Mutating a nanobody against a Diorhabda acylphosphatase-1-like protein

The target, an acylphosphatase-1-like protein from Diorhabda: MAEKLISVEFEVFGRVQGVLFGRYMMKAAKYLQVRGLITNTHRHSVKGVIEGRSSSIESMKWWLRKQGSPFSYIALTIFTDEKEIDQYTYKSFKVRA

The starting binder, a 124-residue nanobody: QVQLVESGGGLVQAGGSLRLSCAASRRISSNSAVAWFRQAPGKEREFVAKIDWSSGSTTYGDSVKGRFTISRDKGKNTVYLQMDSLKPEDTAVYYCAARGYSGTFNEPDFYDYWGQGTQVTVSS

A model of the two together, with the target as the first chain:
């Protein structure tokens, strides 16, 4: 049977702004067929939402917790509002300034 | 693509009420959220209220809790903001915004569709 489609919100704290975090996340998301949005916050974090098949979402969660962009430093990653969805609501993965 | 048109703004005395409407040009999908934001001169856009289209679940900014009520009429494809006990600090341009995702983040960056705004002025 088809894998569940999952939506989850995230926030990543650390040295994650000004280090191309969103661009590298977009590359990872494209590879994993994950859709959504990432934006900078007014504090030392980035936040967004990801949608994808459950296996792809688990891989993207690992990237957000452990890898990030080459010059980033991830201090803490929080996931919230994780839920099953019946269809994508985003057309692609977007980086919003 | 959806177009949003706000109406109902105007001049009102402190303590008064206004009801804003936001009409969408197309049917709003079940996964969508619709929100009101406001912007006073020289300030950043502030979250006011959000309604999830399918569930009707609502969220309010701290400065308006207990005074403002967001609602929707699915049949008319319209969202409302009832503003009671208005204060001069509520003076702003009010924007209707929509997104195709019903999550919990309230930053303007998560909204893809925006109206042109309607002015609300609260005199003391």
């Amino acid at each position: 049977m088809a894998e569940k489609l999952i939506s989850v919100e995230f926030e990543v704290f650390g040295r994650v702004q000004g280090v191309l975090f969103g661009r590298y996340m977009m590359k990872a998301a494209k590879y994993l067929q994950v859709r959504g949005l990432i934006t900078n916050t007014h504090r030392h974090s980035v936040k967004g939402v990801i949608e994808g098949r459950s296996s792809s979402i688990e891989s993207m969660k690992w990237w957000l917790r452990k890898q990030g962009s080459p010059f980033s430093y991830i201090a803490l990653t929080i996931f919230t509002d994780e839920k099953e969805i019946d269809q994508y609501t985003y057309k692609s993965f977007k980086v919003r300034a | 693509q959806v177009q949003l048109v706000e109406s109902g703004g105007g001049l009102v005395q402190a303590g008064g009420s206004l009801r804003l409407s936001c009409a969408a040009s197309r049917r709003i999908s079940s996964n969508s959220a619709v929100a009101w934001f406001r912007q006073a001169p020289g300030k950043e856009r502030e979250f006011v209220a959000k309604i999830d289209w399918s569930s009707g679940s609502t969220t309010y900014g701290d400065s308006v809790k207990g005074r403002f009520t967001i609602s929707r009429d699915k049949g008319k494809n319209t969202v409302y903001l009832q503003m009671d006990s208005l204060k001069p600090e509520d003076t702003a341009v009010y924007y209707c915004a929509a997104r195709g995702y019903s999550g919990t983040f309230n930053e303007p960056d998560f909204y893809d569709y925006w109206g042109q705004g309607t002015q609300v002025t609260v005199s003391s």

The nanobody's CDR3 loop initially lies across target strand residues E9, L37, T39, K47, G48, V49, K94 and R96, and reaches D81 and Y90 in the loops. Numbering is sequential along each chain, not by an antibody scheme. All structures and outcomes here are computed predictions, and none comes from an assay.

Each round mutates the reference, meaning the best design so far. Mutated positions lie in the binder's CDR3 unless noted.

1. E107 forms a salt bridge with target K47, and D112 with target K94 and R96. Is weaker binding expected with E107D and D112I? No, better binding is predicted, and this becomes the reference. D107 keeps its bridge, while I112 rests against target T89 and Y90. Binder R99 now pairs with target E9, and binder Y101 shifts toward target I85 and D86. Neither mutation can be credited alone.

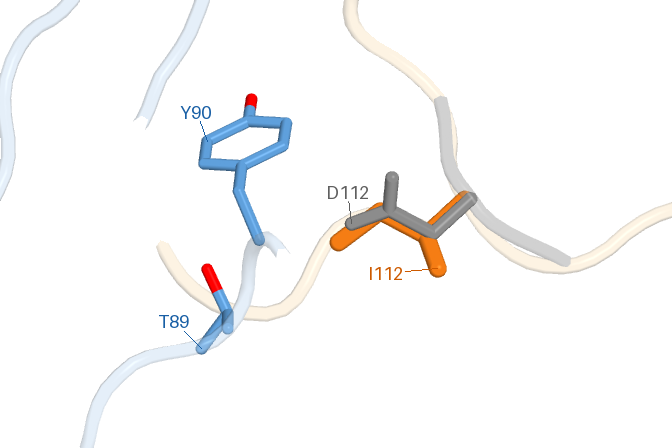
D112I beside target T89 and Y90, with the old binder overlaid on the new pose (old side chain gray, new orange, target blue). These views use one predicted model apiece and draw its polar contacts as dashes; only those that persist from model to model count as bonds in the text.

2. Y101 touches target I85, D86 and T89, G103 grazes target E9 and D81, and D109 pairs with target R96. If the binder carried Y101H, G103S and D109S, would modelled binding get stronger? No, it is predicted to weaken sharply. No reliable pose emerges, so a smaller ring, a lost glycine and a lost charge all remain suspects.

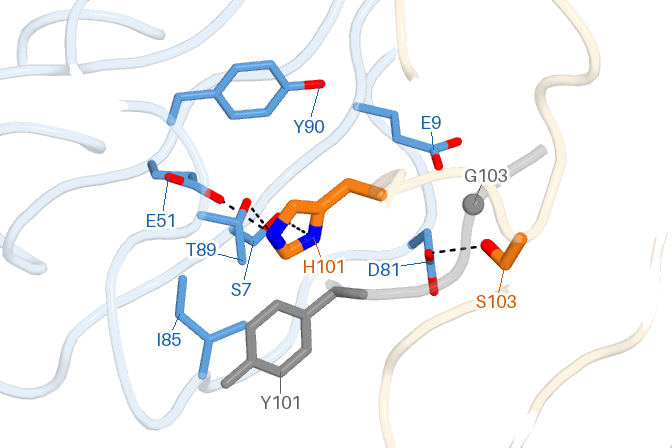
Y101H and G103S with target S7, E9, E51, D81, I85, T89 and Y90.

3. G103 only brushes target E9 and D81. Does G103E do anything to computed binding at all? Yes, predicted binding falls steeply, and the binder cannot be placed with confidence. The loop may need glycine's small size or backbone freedom, and a negative charge beside acidic residues probably adds to the cost.

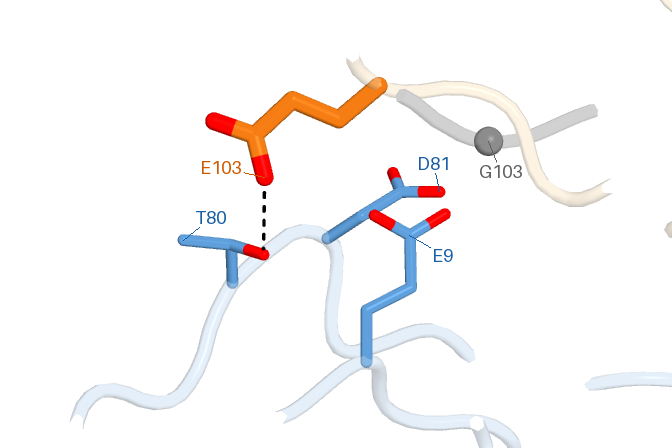
G103E with target E9, T80 and D81.

4. G103 sits near target E9 and D81, and D109 bridges to target R96. Is weaker binding expected with G103S and D109G? Yes, much weaker binding is predicted, with no dependable pose. Losing G103 may be enough, though the lost bridge could contribute.

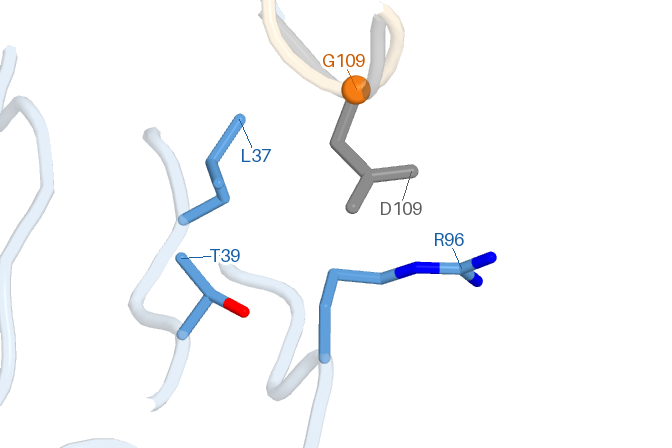
D109G overlaid on the reference pose, with target L37, T39 and R96.

5. F105 lies against target E9, K47 and G48, while D109 pairs with target R96. Would F105P with D109E make modelled binding stronger? No, it is predicted to be far weaker, and the pose is uncertain. Glutamate keeps the charge, so proline, which lacks both the aromatic ring and a backbone NH, seems the likelier cause.

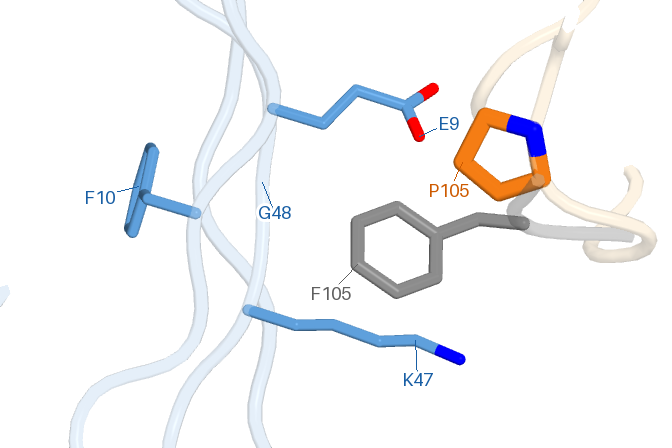
F105P overlaid on the reference pose, with target E9, F10, K47 and G48.

6. D109 bridges to target R96, and Y111 has no lasting target contact. Do D109P and Y111F do anything to computed binding? Yes, they strengthen predicted binding, and both carry forward. P109 nestles against target L37 and R96, binder F105 reaches target F10, and F111 makes no steady contact. The salt bridge at 109 appears dispensable, with packing perhaps compensating.

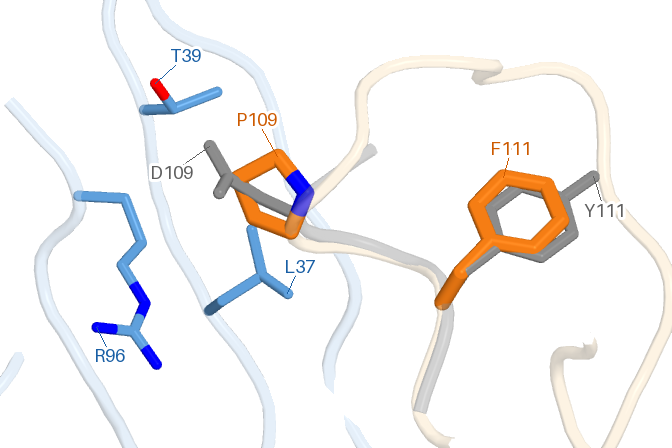
D109P and Y111F with target L37, T39 and R96.

7. R99 pairs with target E9, and F105 covers target E9, F10, K47 and G48. Is weaker binding expected with R99H and F105L? Yes, far weaker binding is predicted, and no convincing pose is found. A charge pair and a broad ring disappear together, and either loss could matter.

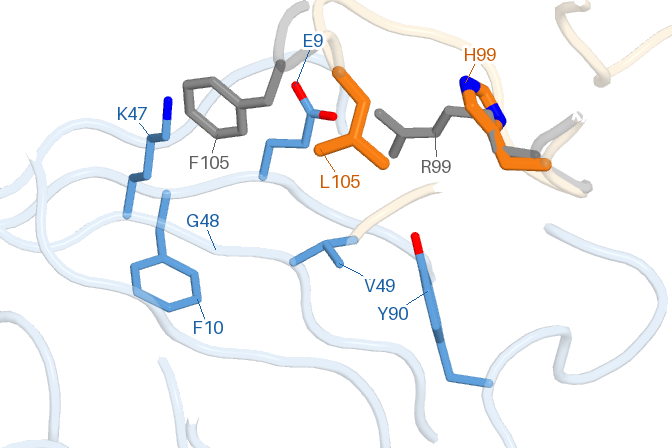
F105L and R99H overlaid on the reference pose, with target E9, F10, K47, G48, V49 and Y90.

8. G103 skims target E9 and D81, and D107 bridges to target K47. If the binder carried G103Y and D107E, would modelled binding get stronger? No, it is expected to drop sharply, with the pose unresolved. Tyrosine may not fit where glycine sat, although the longer acid at 107 could also be responsible.

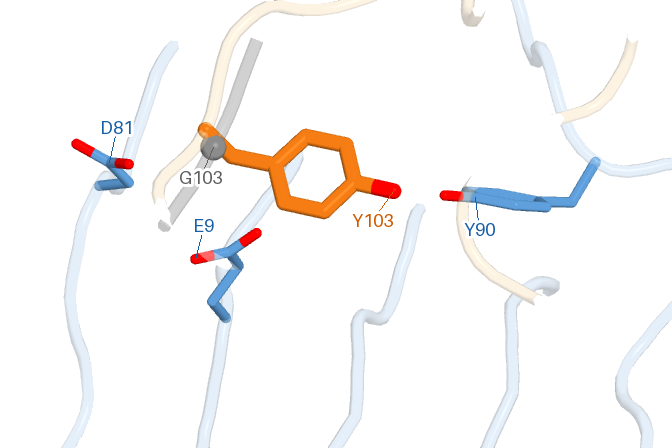
G103Y overlaid on the reference pose, with target E9, D81 and Y90.

9. I112 rests on target T89 and Y90. Does I112D, restoring the starting residue, do anything to computed binding? Yes, it strengthens predicted binding and gives a new reference. D112 pairs with target R96. Binder Y101 returns to target V49 and hydrogen-bonds to target E9, which loses its bridge to binder R99. An acid seems to suit this basic patch better, hinting that round 1 gained despite the isoleucine.

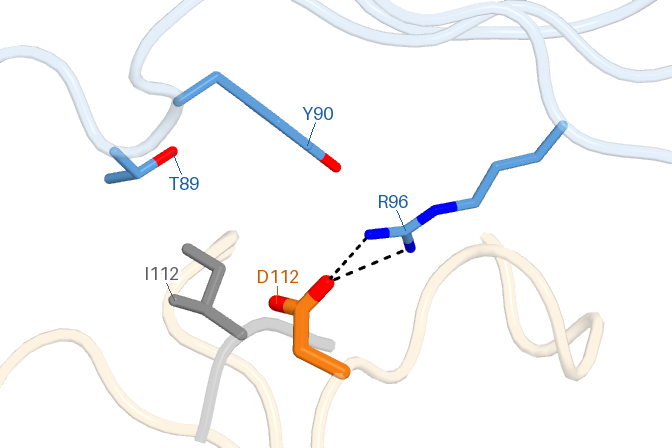
I112D with target T89, Y90 and R96.

10. F105 presses on target E9, K47 and G48, and its backbone hydrogen-bonds to that E9. Is weaker binding expected with F105L alone? Yes, weaker binding is predicted. Leucine still touches target E9 and G48 but loses K47 and the hydrogen bond. A flat ring probably fills the space over the target's glycine better.

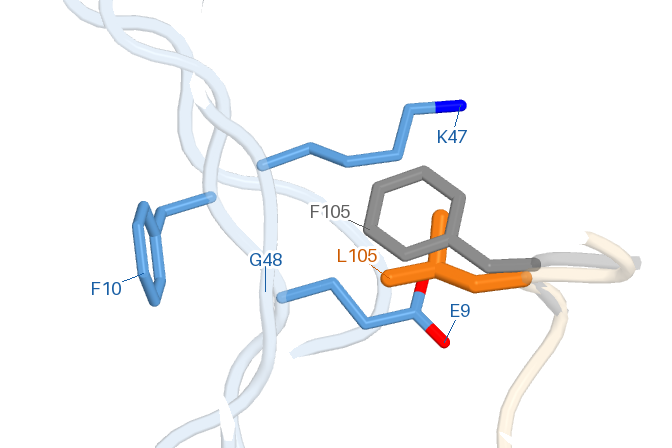
F105L with target E9, F10, K47 and G48.

11. In CDR1, N31 grazes target Q87 and A33 has no steady contact. P109 touches target T39 and R96, with a backbone hydrogen bond to the latter. Would N31S, A33I and P109Q make modelled binding stronger? Yes, it is predicted to strengthen, and all three carry forward. Q109 keeps proline's contacts, S31 brushes target T89, and I33 stays clear of the target. Binder D112 regains its bridge to target K94, which may help, but no mutation is tested separately.

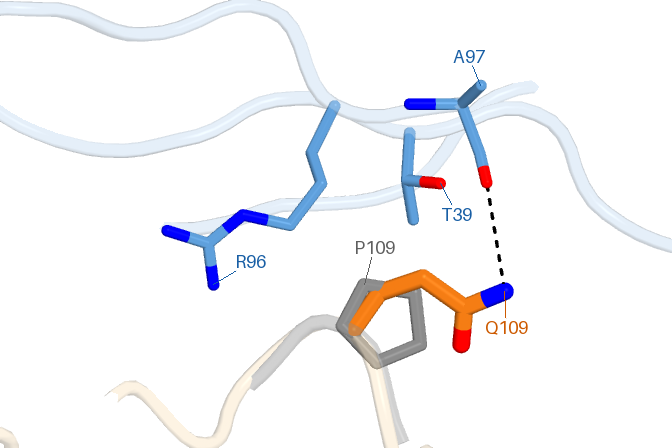
P109Q with target T39, R96 and A97.

12. T104 hydrogen-bonds to target E9 through both backbone and side chain, and leans on target D81. Does T104G do anything to computed binding? Yes, it greatly weakens predicted binding and leaves no trustworthy pose. Glycine removes the hydroxyl and probably loosens the backbone that grips the target's strand.

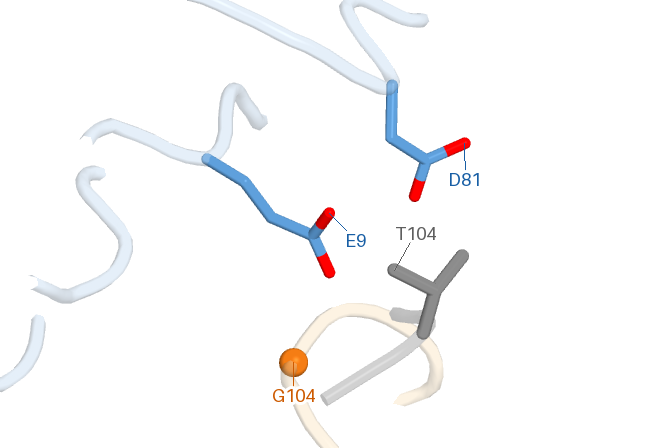
T104G overlaid on the reference pose, with target E9 and D81.

13. Y101 hydrogen-bonds to target E9 and sits against target E9, V49 and Y90. Is weaker binding expected with Y101R? Yes, weaker binding is predicted. Rather than pairing with target E9, arginine hydrogen-bonds to target T89 and stays beside Y90. Binder S102 and D112 lose their links to target K83 and K94, respectively. Tyrosine's ring and hydroxyl seem better matched to this partly nonpolar spot.

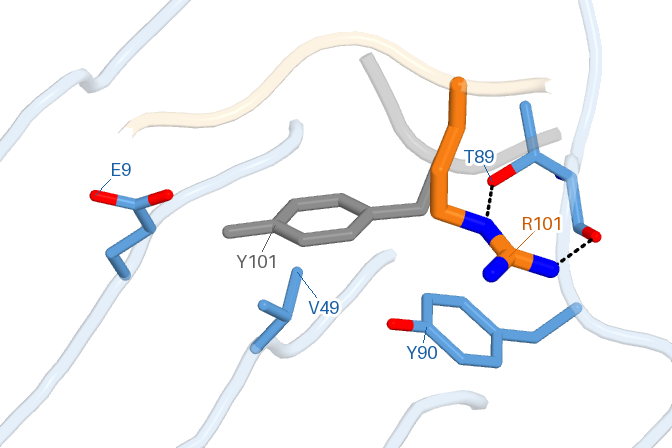
Y101R with target E9, V49, T89 and Y90.

14. S31 in CDR1 brushes target T89, F105 covers target E9, K47 and G48, and D107 bridges to target K47. Would S31A, F105L and D107E make modelled binding stronger? No, it is predicted to weaken greatly. A31 loses its faint contact, yet L105 and E107 keep the same partners. Leucine was already costly in round 10, but the contacts do not explain so large a drop.

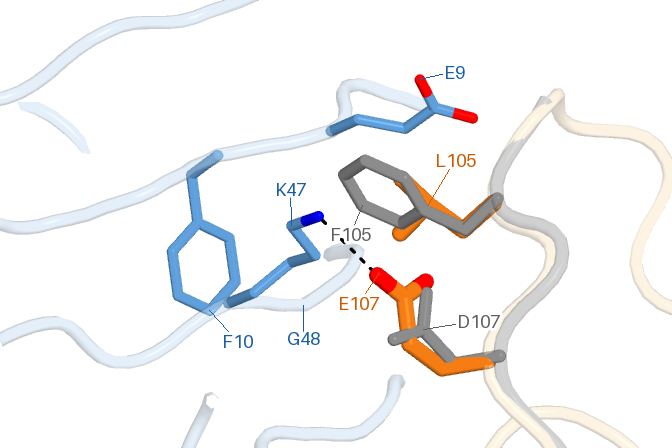
F105L and D107E with target E9, F10, K47 and G48.

15. D107 pairs with target K47, and F111 just reaches target R96. Do D107P and F111H do anything to computed binding? Yes, predicted binding falls a long way, with no settled pose. Proline removes the salt bridge and may bend the loop, though histidine could share the blame.

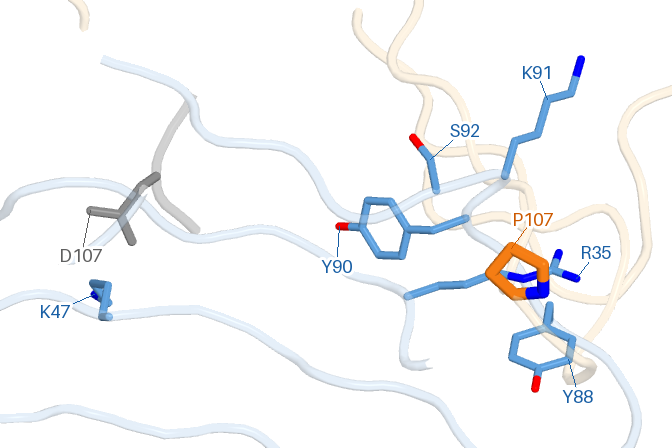
D107P overlaid on the reference pose, with target R35, K47, Y88, Y90, K91 and S92.

16. S31 in CDR1 grazes target T89, and G103 lightly touches target E9, D81 and K83. Is weaker binding expected with S31N and G103S? Yes, much weaker binding is predicted. N31 makes no steady contact, S103 shifts toward target V49 and Y90, and binder Y101 loses its hold on target E9 and V49. Even a small side chain at 103 may displace the tyrosine, though this round does not isolate it.

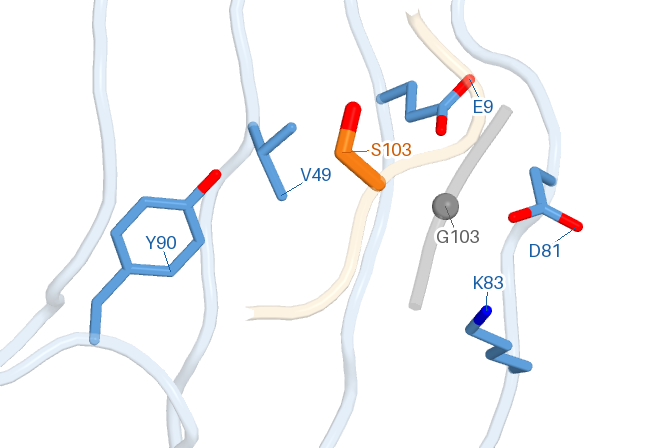
G103S with target E9, V49, D81, K83 and Y90.

17. F111 has only a glancing contact with target R96. If the binder carried F111D, would modelled binding get stronger? No, it is predicted to weaken severely, and the pose becomes unreliable. So faint a contact cannot explain this; the ring may instead support the CDR3 loop from within.

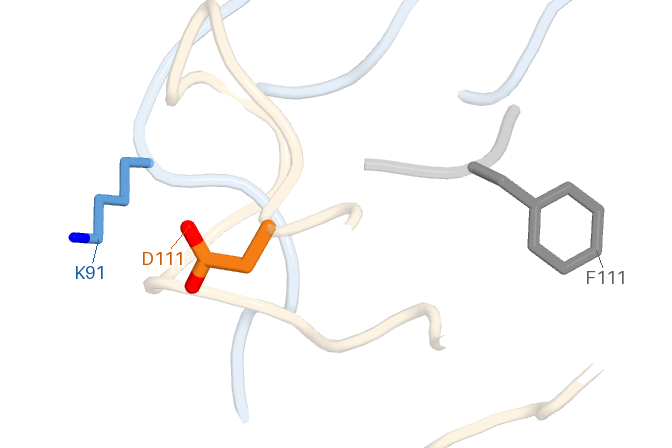
F111D overlaid on the reference pose, with target K91.

The best design comes from round 11 and differs from the start by N31S, A33I, E107D, D109Q and Y111F. Its predicted binding is far better than the start's, and its modelled interface is confident.

Its sequence: QVQLVESGGGLVQAGGSLRLSCAASRRISSSSIVAWFRQAPGKEREFVAKIDWSSGSTTYGDSVKGRFTISRDKGKNTVYLQMDSLKPEDTAVYYCAARGYSGTFNDPQFFDYWGQGTQVTVSS

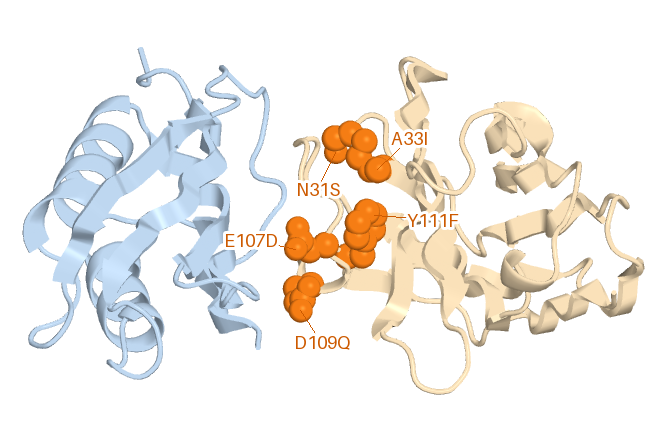
The final complex, target pale blue and binder pale orange, with side chains that differ from the start as orange spheres.

The predictions favor a CDR3 anchored on target E9 by the hydroxyls of binder Y101 and T104 and the backbone of T104 and F105. They favor aromatic rings on the strands: binder Y101 by target V49, and binder F105 and F110 over target K47 and G48. Binder S102 also hydrogen-bonds to target K83, though neither it nor F110 is tested by mutation.

The target's basic residues appear to want acidic partners, with binder D107 facing K47 and binder D112 facing K94 and R96. Binder position 109 needs no charge, since proline and glutamine both appear in improved designs, lying against target R96.

The predictions argue against replacing binder G103, removing T104's side chain, swapping Y101 for arginine or F105 for leucine, and putting aspartate at 111. Positions 103 and 111 scarcely touch the target, yet appear to matter greatly, probably by shaping the loop.